Designing a minibinder for an SgcJ/EcaC family oxidoreductase

The target is an SgcJ/EcaC family oxidoreductase from Pseudomonadota. Its binding site centres on an alanine-rich helix and the loops at either end.

Target sequence: MSDREDAQNRIRAVIAQWLELVASKDAQSIAGLYAEDGRFMVPNASAAEGRPAIAAMWAHLLSLPGVSLDFGPTLIETAASGDLAYEVGTYRLAYDTEGGRKQDSGKYVVVWKNEGGSWKAAADILNSDLPAS

Starting binder, 73 residues in three helices: NSRAEMLEKAKELFKDYTEEELEQVKRFLERQIAILEARIENGDADAEYSLAFMMLLYEAAVEELERVRRAAQ

A model of the two together, with the target as the first chain:
């Protein structure tokens, strides 16, 4: 297996772990998948920089009543250096409000960096396909 | 659950952070609260849940920051 394929498989394994942590609503462990100076950037909010802010944003997201969140890559590309990669993917989010069930969907980019054999999310940005409310 | 119980659970999210990290998340939450307050002022009632949650996290972060500062004295 090429070094590029190995890196992509390891990143996919982290994404699978991430989805398991979403299902268990473990915001603190999700924040640990980011680099120490990582950024989580969701629509209509300021950037969450560093793991404590990232954990707070994930805790909020996962607190939404009836929340359902799914996401996955459509593309992962690794740099020849082996220390950097980017992922493009899509997401779907749904949750309950007083006015009914809300749905959002869109696309995201994650920049991954390899820190001593561990792939960490360095930057994670989402952009909704839906109009701003 | 009482608000006091929800607050103690929120503090668990921040339990292992340094003073510097707690200051950073406190400032982040202040920015989020301001954004959400502006949305509510502009008629977005759906932001009320998020504001209440962010305010709970803000209180938890402030209380943890105070605890860490007192422990360092």
């Amino acid at each position: 297996m090429s070094d590029r394929e190995d890196a992509q498989n390891r990143i996919r394994a982290v994404i699978a772990q991430w989805l398991e942590l979403v299902a268990s609503k473990d915001a603190q462990s999700i924040a640990g998948l980011y680099a120490e100076d990582g950024r989580f950037m969701v629509p209509n909010a300021s950037a969450a920089e560093g793991r404590p802010a990232i954990a707070a944003m994930w805790a909020h997201l996962l607190s939404l009543p009836g929340v359902s969140l799914d996401f996955g890559p459509t593309l992962i590309e690794t740099a020849a250096s082996g220390d950097l990669a980017y992922e493009v993917g899509t997401y779907r989010l749904a949750y309950d409000t007083e006015g009914g069930r809300k749905q959002d969907s869109g696309k995201y980019v994650v920049v991954w960096k390899n820190e001593g054999g561990s792939w960490k999310a360095a930057a994670d940005i989402l952009n909704s396909d839906l109009p701003a409310s | 659950n009482s608000r006091a119980e929800m607050l103690e659970k929120a503090k668990e999210l921040f339990k292992d952070y340094t003073e510097e990290e707690l200051e950073q998340v406190k400032r982040f939450l202040e920015r989020q609260i301001a954004i959400l307050e502006a949305r509510i002022e502009n008629g977005d009632a759906d932001a009320e849940y998020s504001l209440a949650f962010m305010m709970l996290l803000y209180e938890a972060a402030v209380e943890e920051l105070e605890r860490v500062r007192r422990a360092a004295q």

The binder's second helix lies against target residues A45 to M57, and its third runs along target A56 to P65. All structures and binding effects here are computed rather than measured. Each variant is built on, and compared with, the current lead, initially the starting binder. Residues belong to the binder unless assigned to the target.

1. L29->D/R31->Q/Q32->H alters the second helix. L29 and R31 only graze the target, while Q32 rests on target A45 and hydrogen-bonds to target S46. If these replacements go ahead, the current lead is predicted to remain the better binder. H32 reaches target M57 and H60 but gives up the bonds to target S46. That exchange, or the new charge near target A56, may be costly.

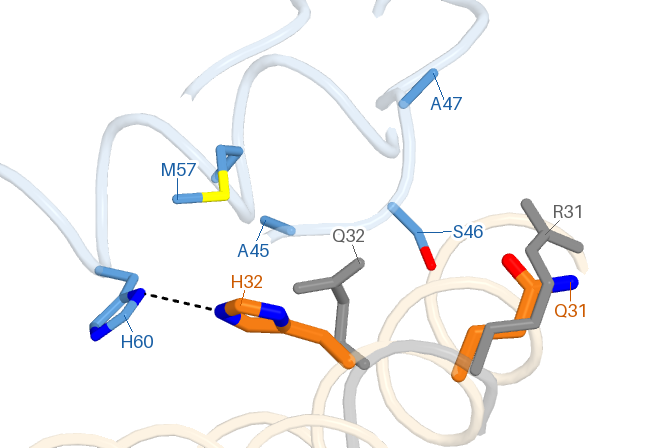
Q32->H/R31->Q near target A45, S46 and H60, with old side chains gray, new ones orange and target residues blue. Only one of the repeated predictions is pictured each time, with dashes for its possible hydrogen bonds; the text goes by what most predictions agree on, which may be fewer bonds.

2. Q32->A/S50->T/L57->W changes Q32 again, along with S50, which hydrogen-bonds to target H60, and L57, which touches target A56. This is likely a large setback. No reliable bound structure emerges, so contacts cannot explain it, though tryptophan may be too bulky here.

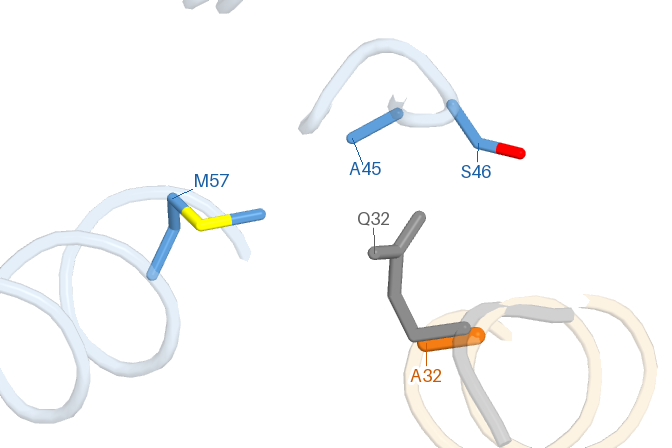
Q32->A beside target A45, S46 and M57.

3. Y17->F/Q32->N/F53->Y involves Y17 on target P52, Q32 at target S46, and F53 across target A59, H60 and S63. The prediction: no real change in binding, so the current lead stays. Both rings keep their partners and N32 still bonds to the backbone of target S46, which fits such conservative changes.

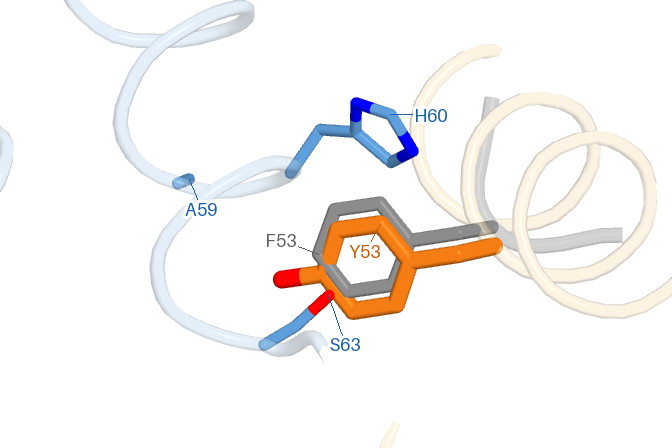
F53->Y against target A59, H60 and S63.

4. L13->V/F53->Y/L57->F repeats the tyrosine and replaces the leucines touching target A55 and A56. My read of the prediction: probably a large loss in affinity. F57 takes over target A59 and H60, and Y53 shifts toward target P65. The larger residue at 57 may push the helix out of register, though V13 could contribute.

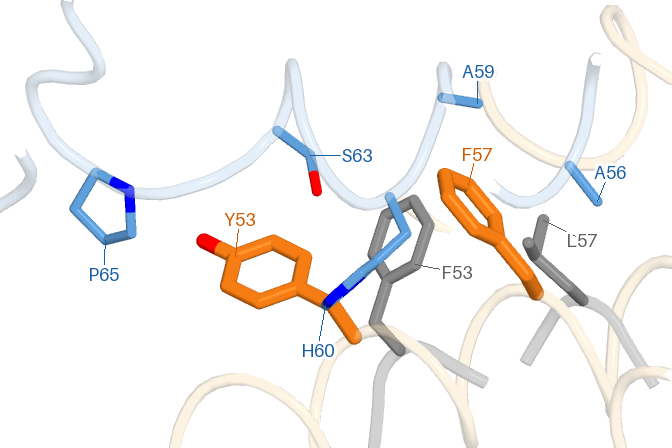
F53->Y/L57->F along target A56, A59, H60, S63 and P65.

5. Q32->N/F53->Y shortens the amide at target S46 and adds a hydroxyl to the ring over target H60. With this pair, the current lead is expected to be outperformed, and both replacements are carried forward. N32 keeps the backbone bond, Y53 keeps the packing, and Y17 now hydrogen-bonds to target Q28. Variant 3 differs only in having F17, which suggests that the Y17 hydroxyl matters.

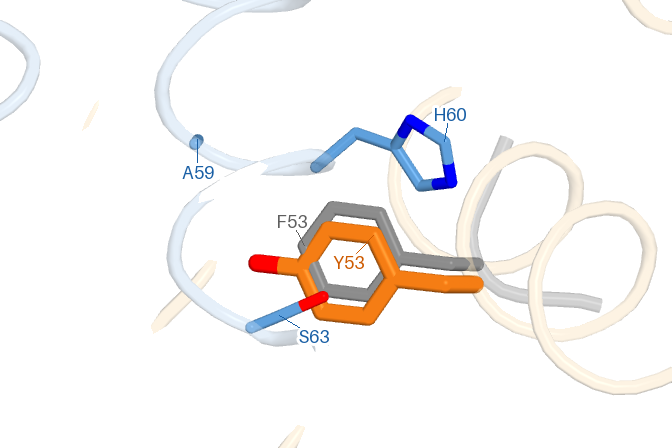
F53->Y with target A59, H60 and S63.

6. R31->E/N32->D/Y53->R puts acids at the positions near target S46 and replaces the ring spanning target A59, H60 and S63. A large setback is likely. R53 moves toward target P65, and Y49 loses its hydrogen bonds to target S63. Flexible, charged arginine probably covers this patch less well than a flat ring, though the acids may share the blame.

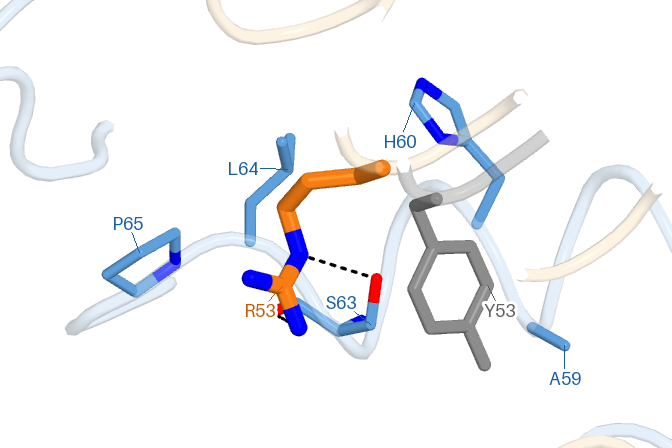
Y53->R near target A59, H60, S63 and P65.

7. L13->V/Q24->E/D46->E affects L13 on target Q28 and A55, Q24's bond to the backbone of target E49, and D46's salt bridge with target K102. The computed result: a worse binder. The salt bridge survives and V13 remains in contact, but E24 loses the backbone bond. An acid beside target E49 may be unfavorable.

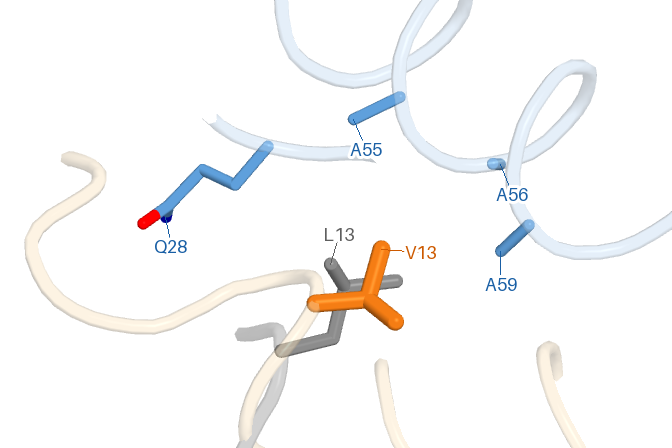
L13->V among target Q28, A55, A56 and A59.

8. E21->I/R39->L/S50->G replaces E21 on target P52, R39 near target N44, and the serine bonded to target H60. I read the prediction as a probable loss in affinity. I21 and L39 both pack against the target, but G50 loses the bond and Y17 leaves target Q28. Glycine may also loosen the helix.

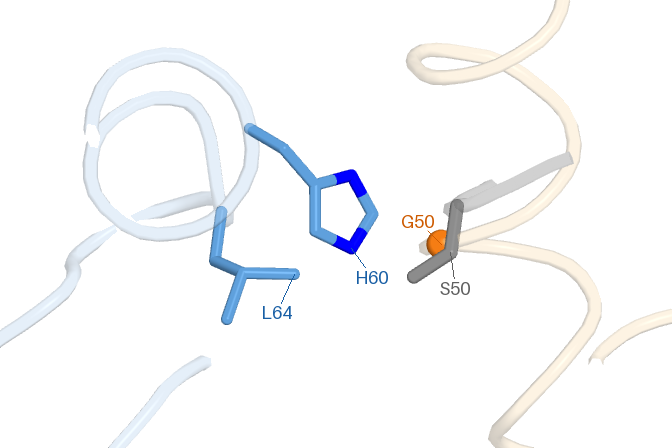
S50->G beside target H60 and L64.

9. Y17->F/E21->L/F28->S changes two residues on target P52, plus F28, which nestles among target A47, A48, A53, A56 and M57. If this goes ahead, the current lead is predicted to bind far better than the variant. The binder can no longer be placed reliably. Removing the ring from that hydrophobic patch is a plausible cause, but is not tested alone.

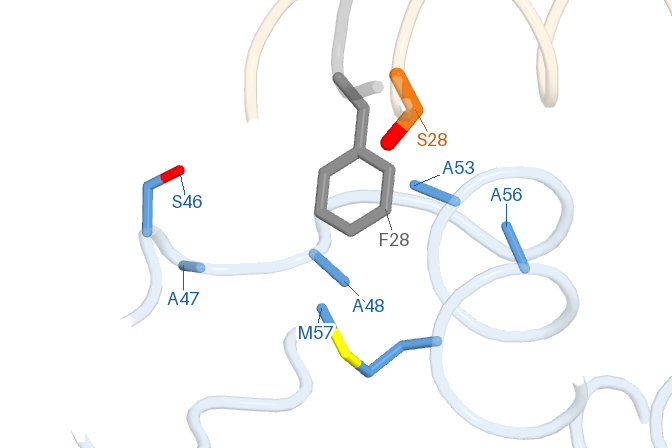
F28->S amid target A47, A48, A53, A56 and M57.

10. E21->K/S50->Y/Y53->W reverses a charge by target P52 and enlarges two residues touching target H60. This is likely a major setback. Y50 reaches target L64 and Y95, but W53 leaves target A59 and H60, and Y49 loses target S63. The added bulk seems to displace existing contacts.

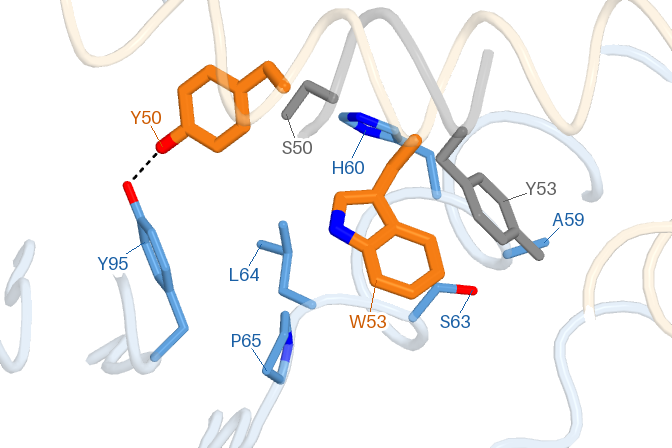
S50->Y/Y53->W around target H60, S63, P65 and Y95.

11. Y17->F/Q24->E/M54->F alters the residues bonded to target Q28 and E49, and M54 on target M57 and H60. The modelled outcome: a weaker binder. F54 keeps methionine's partners, while both hydrogen bonds disappear, making positions 17 and 24 the likelier causes.

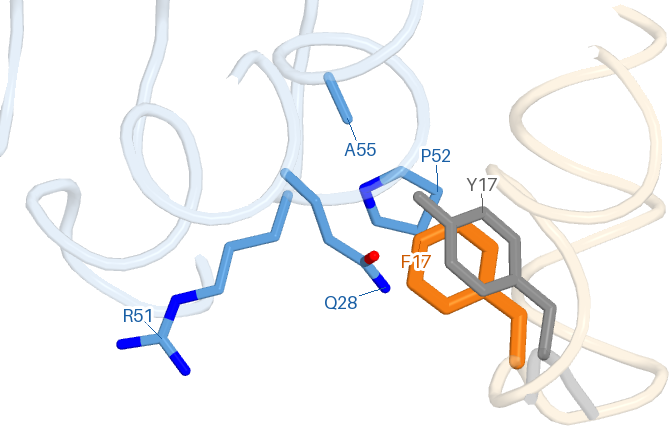
Y17->F near target Q28, P52 and A55.

12. N32->Q/Y53->F/M54->N restores the starting residues facing target S46 and A59, and replaces the methionine on target M57 and H60. My read: probably no real difference in predicted affinity, so nothing is kept. N54 trades packing for a hydrogen bond to target H60, which may offset undoing variant 5.

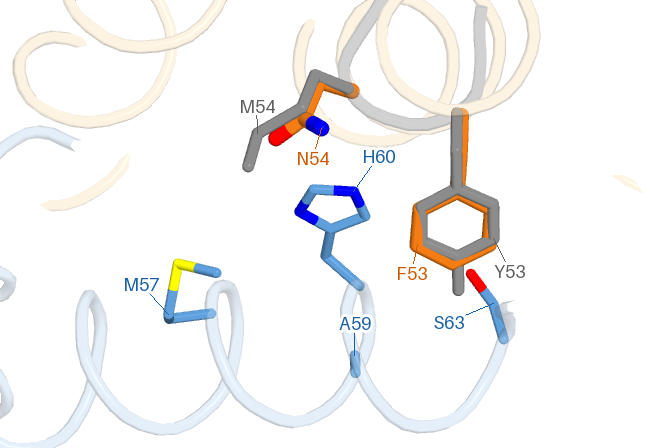
Y53->F/M54->N against target M57, A59, H60 and S63.

13. V25->H/R31->L/Y53->L replaces V25 on target P52, R31 at the edge of target S46, and the ring over target H60. If these are made, the current lead is expected to be much the better binder. No dependable complex is available to explain why. Histidine may crowd valine's space, or leucine may cover too little of the ring's patch.

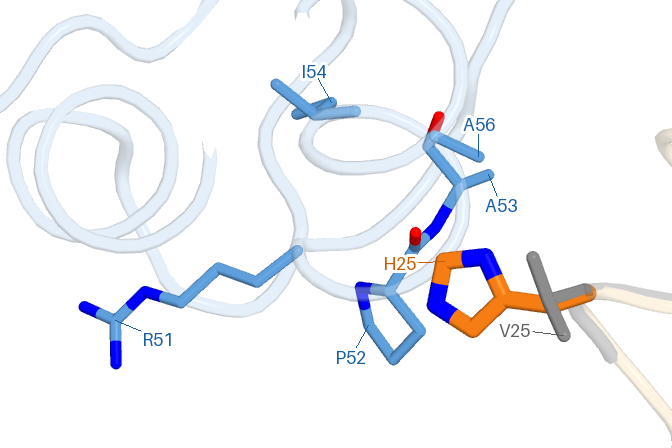
V25->H, overlaid on the current lead's pose, near target P52, A53 and A56.

14. R31->E/V62->A changes R31, which brushes target S46 and A47, and V62, which has no lasting target contact. This is likely a wash, and neither is retained. E31 hydrogen-bonds to target S46. The tolerated charge reversal suggests that variant 6 suffers mainly from its other replacements.

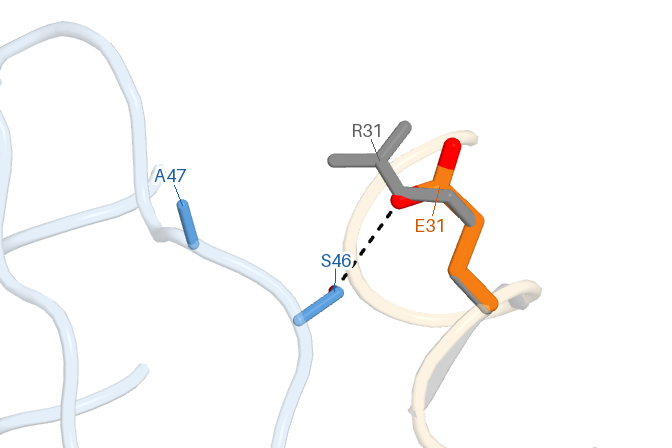
R31->E beside target S46 and A47.

15. Y17->F/Y49->F removes the hydroxyls from the tyrosines bonded to target Q28 and S63. The prediction: a far worse binder. The rings still touch the target, but their hydrogen bonds vanish, as does some packing elsewhere on target A56 and A59. Y17->F costs less in variant 3, so the Y49 hydroxyl probably helps position the binder too.

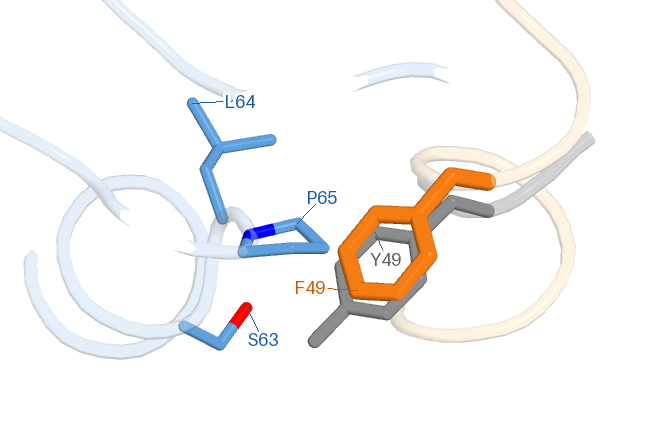
Y49->F against target S63, L64 and P65.

16. L29->A/R39->M/M54->F changes residues that skim target A56 and N44, plus M54 on target M57 and H60. I read the computed affinity as probably unchanged, and the current lead stays. M39 settles against target N44 and F54 keeps the same partners, while Q24 loses its bond to target E49. Small gains and losses may cancel.

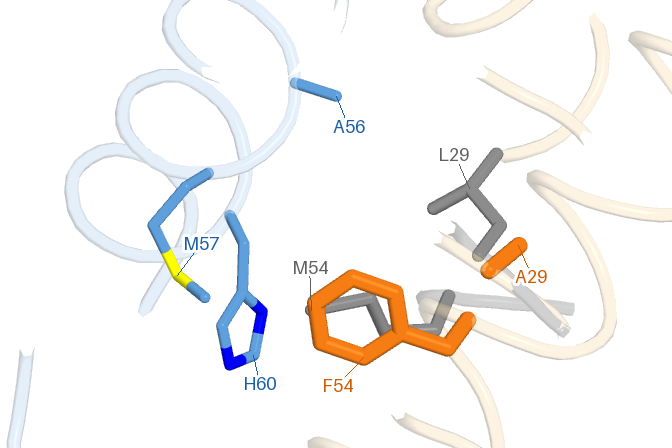
M54->F/L29->A near target A56, M57 and H60.

17. E21->D/Q24->T/L57->M involves E21 on target P52, Q24 bonded to target E49, and L57 on target A56. If it goes ahead, the variant is predicted to outperform the current lead, so all three replacements are carried forward. D21 and M57 keep the same partners and T24 loses the bond, so contacts do not explain the gain. Flexible methionine may simply fit better.

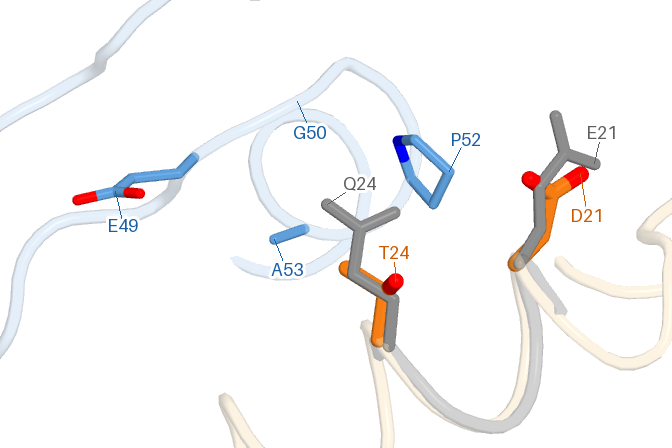
Q24->T/E21->D by target E49, G50, P52 and A53.

18. Y17->R/I35->L replaces the tyrosine on target Q28 and P52 and the isoleucine on target A45 and S46. This is likely a large setback. R17 forms a salt bridge with target E36 but abandons target Q28, D21 ends up near that same acid, and L35 loses target S46. The new ion pair apparently cannot repay these costs.

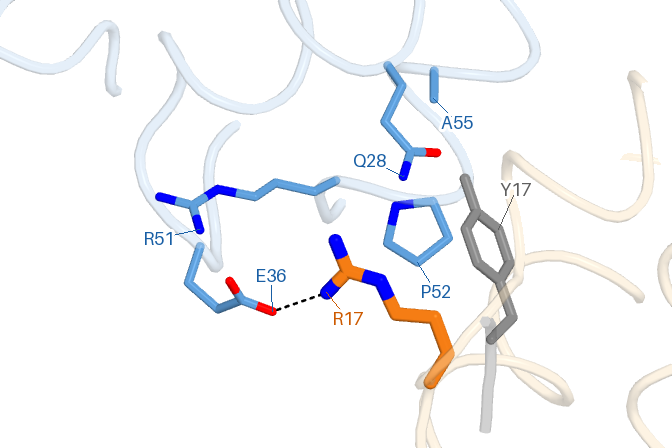
Y17->R among target Q28, E36 and P52.

The best design overall is variant 17, which carries E21->D/Q24->T/Q32->N/F53->Y/L57->M and is predicted to bind better than the starting binder.

Final sequence: NSRAEMLEKAKELFKDYTEEDLETVKRFLERNIAILEARIENGDADAEYSLAYMMLMYEAAVEELERVRRAAQ

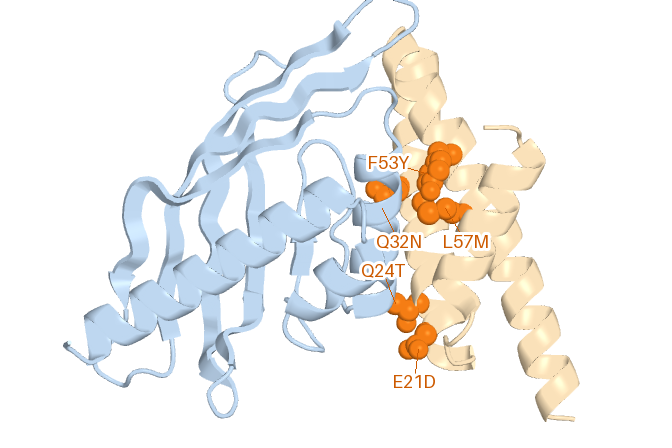
The final complex, with the target pale blue, the binder pale orange and side chains that differ from the start as orange spheres.

The predictions favor aromatic packing flanked by hydrogen-bonding tyrosines. F28 covers the target's alanine-rich patch, and tyrosine or phenylalanine at 53 spans target A59, H60 and S63. On either side, Y17 bonds to target Q28 and Y49 to target S63. The favored designs also keep an amide at 32 and isoleucine at 35 by target S46, serine at 50 for target H60, valine at 25 on target P52, methionine or leucine at 57 on target A56, and an acid at 46 for target K102.

Positions 31 and 54 appear more forgiving. The predictions argue against removing the flanking hydroxyls, losing the rings at 28 or 53, or putting rings at 25, 50 or 57. Because replacements come in groups, most of these preferences remain inferences.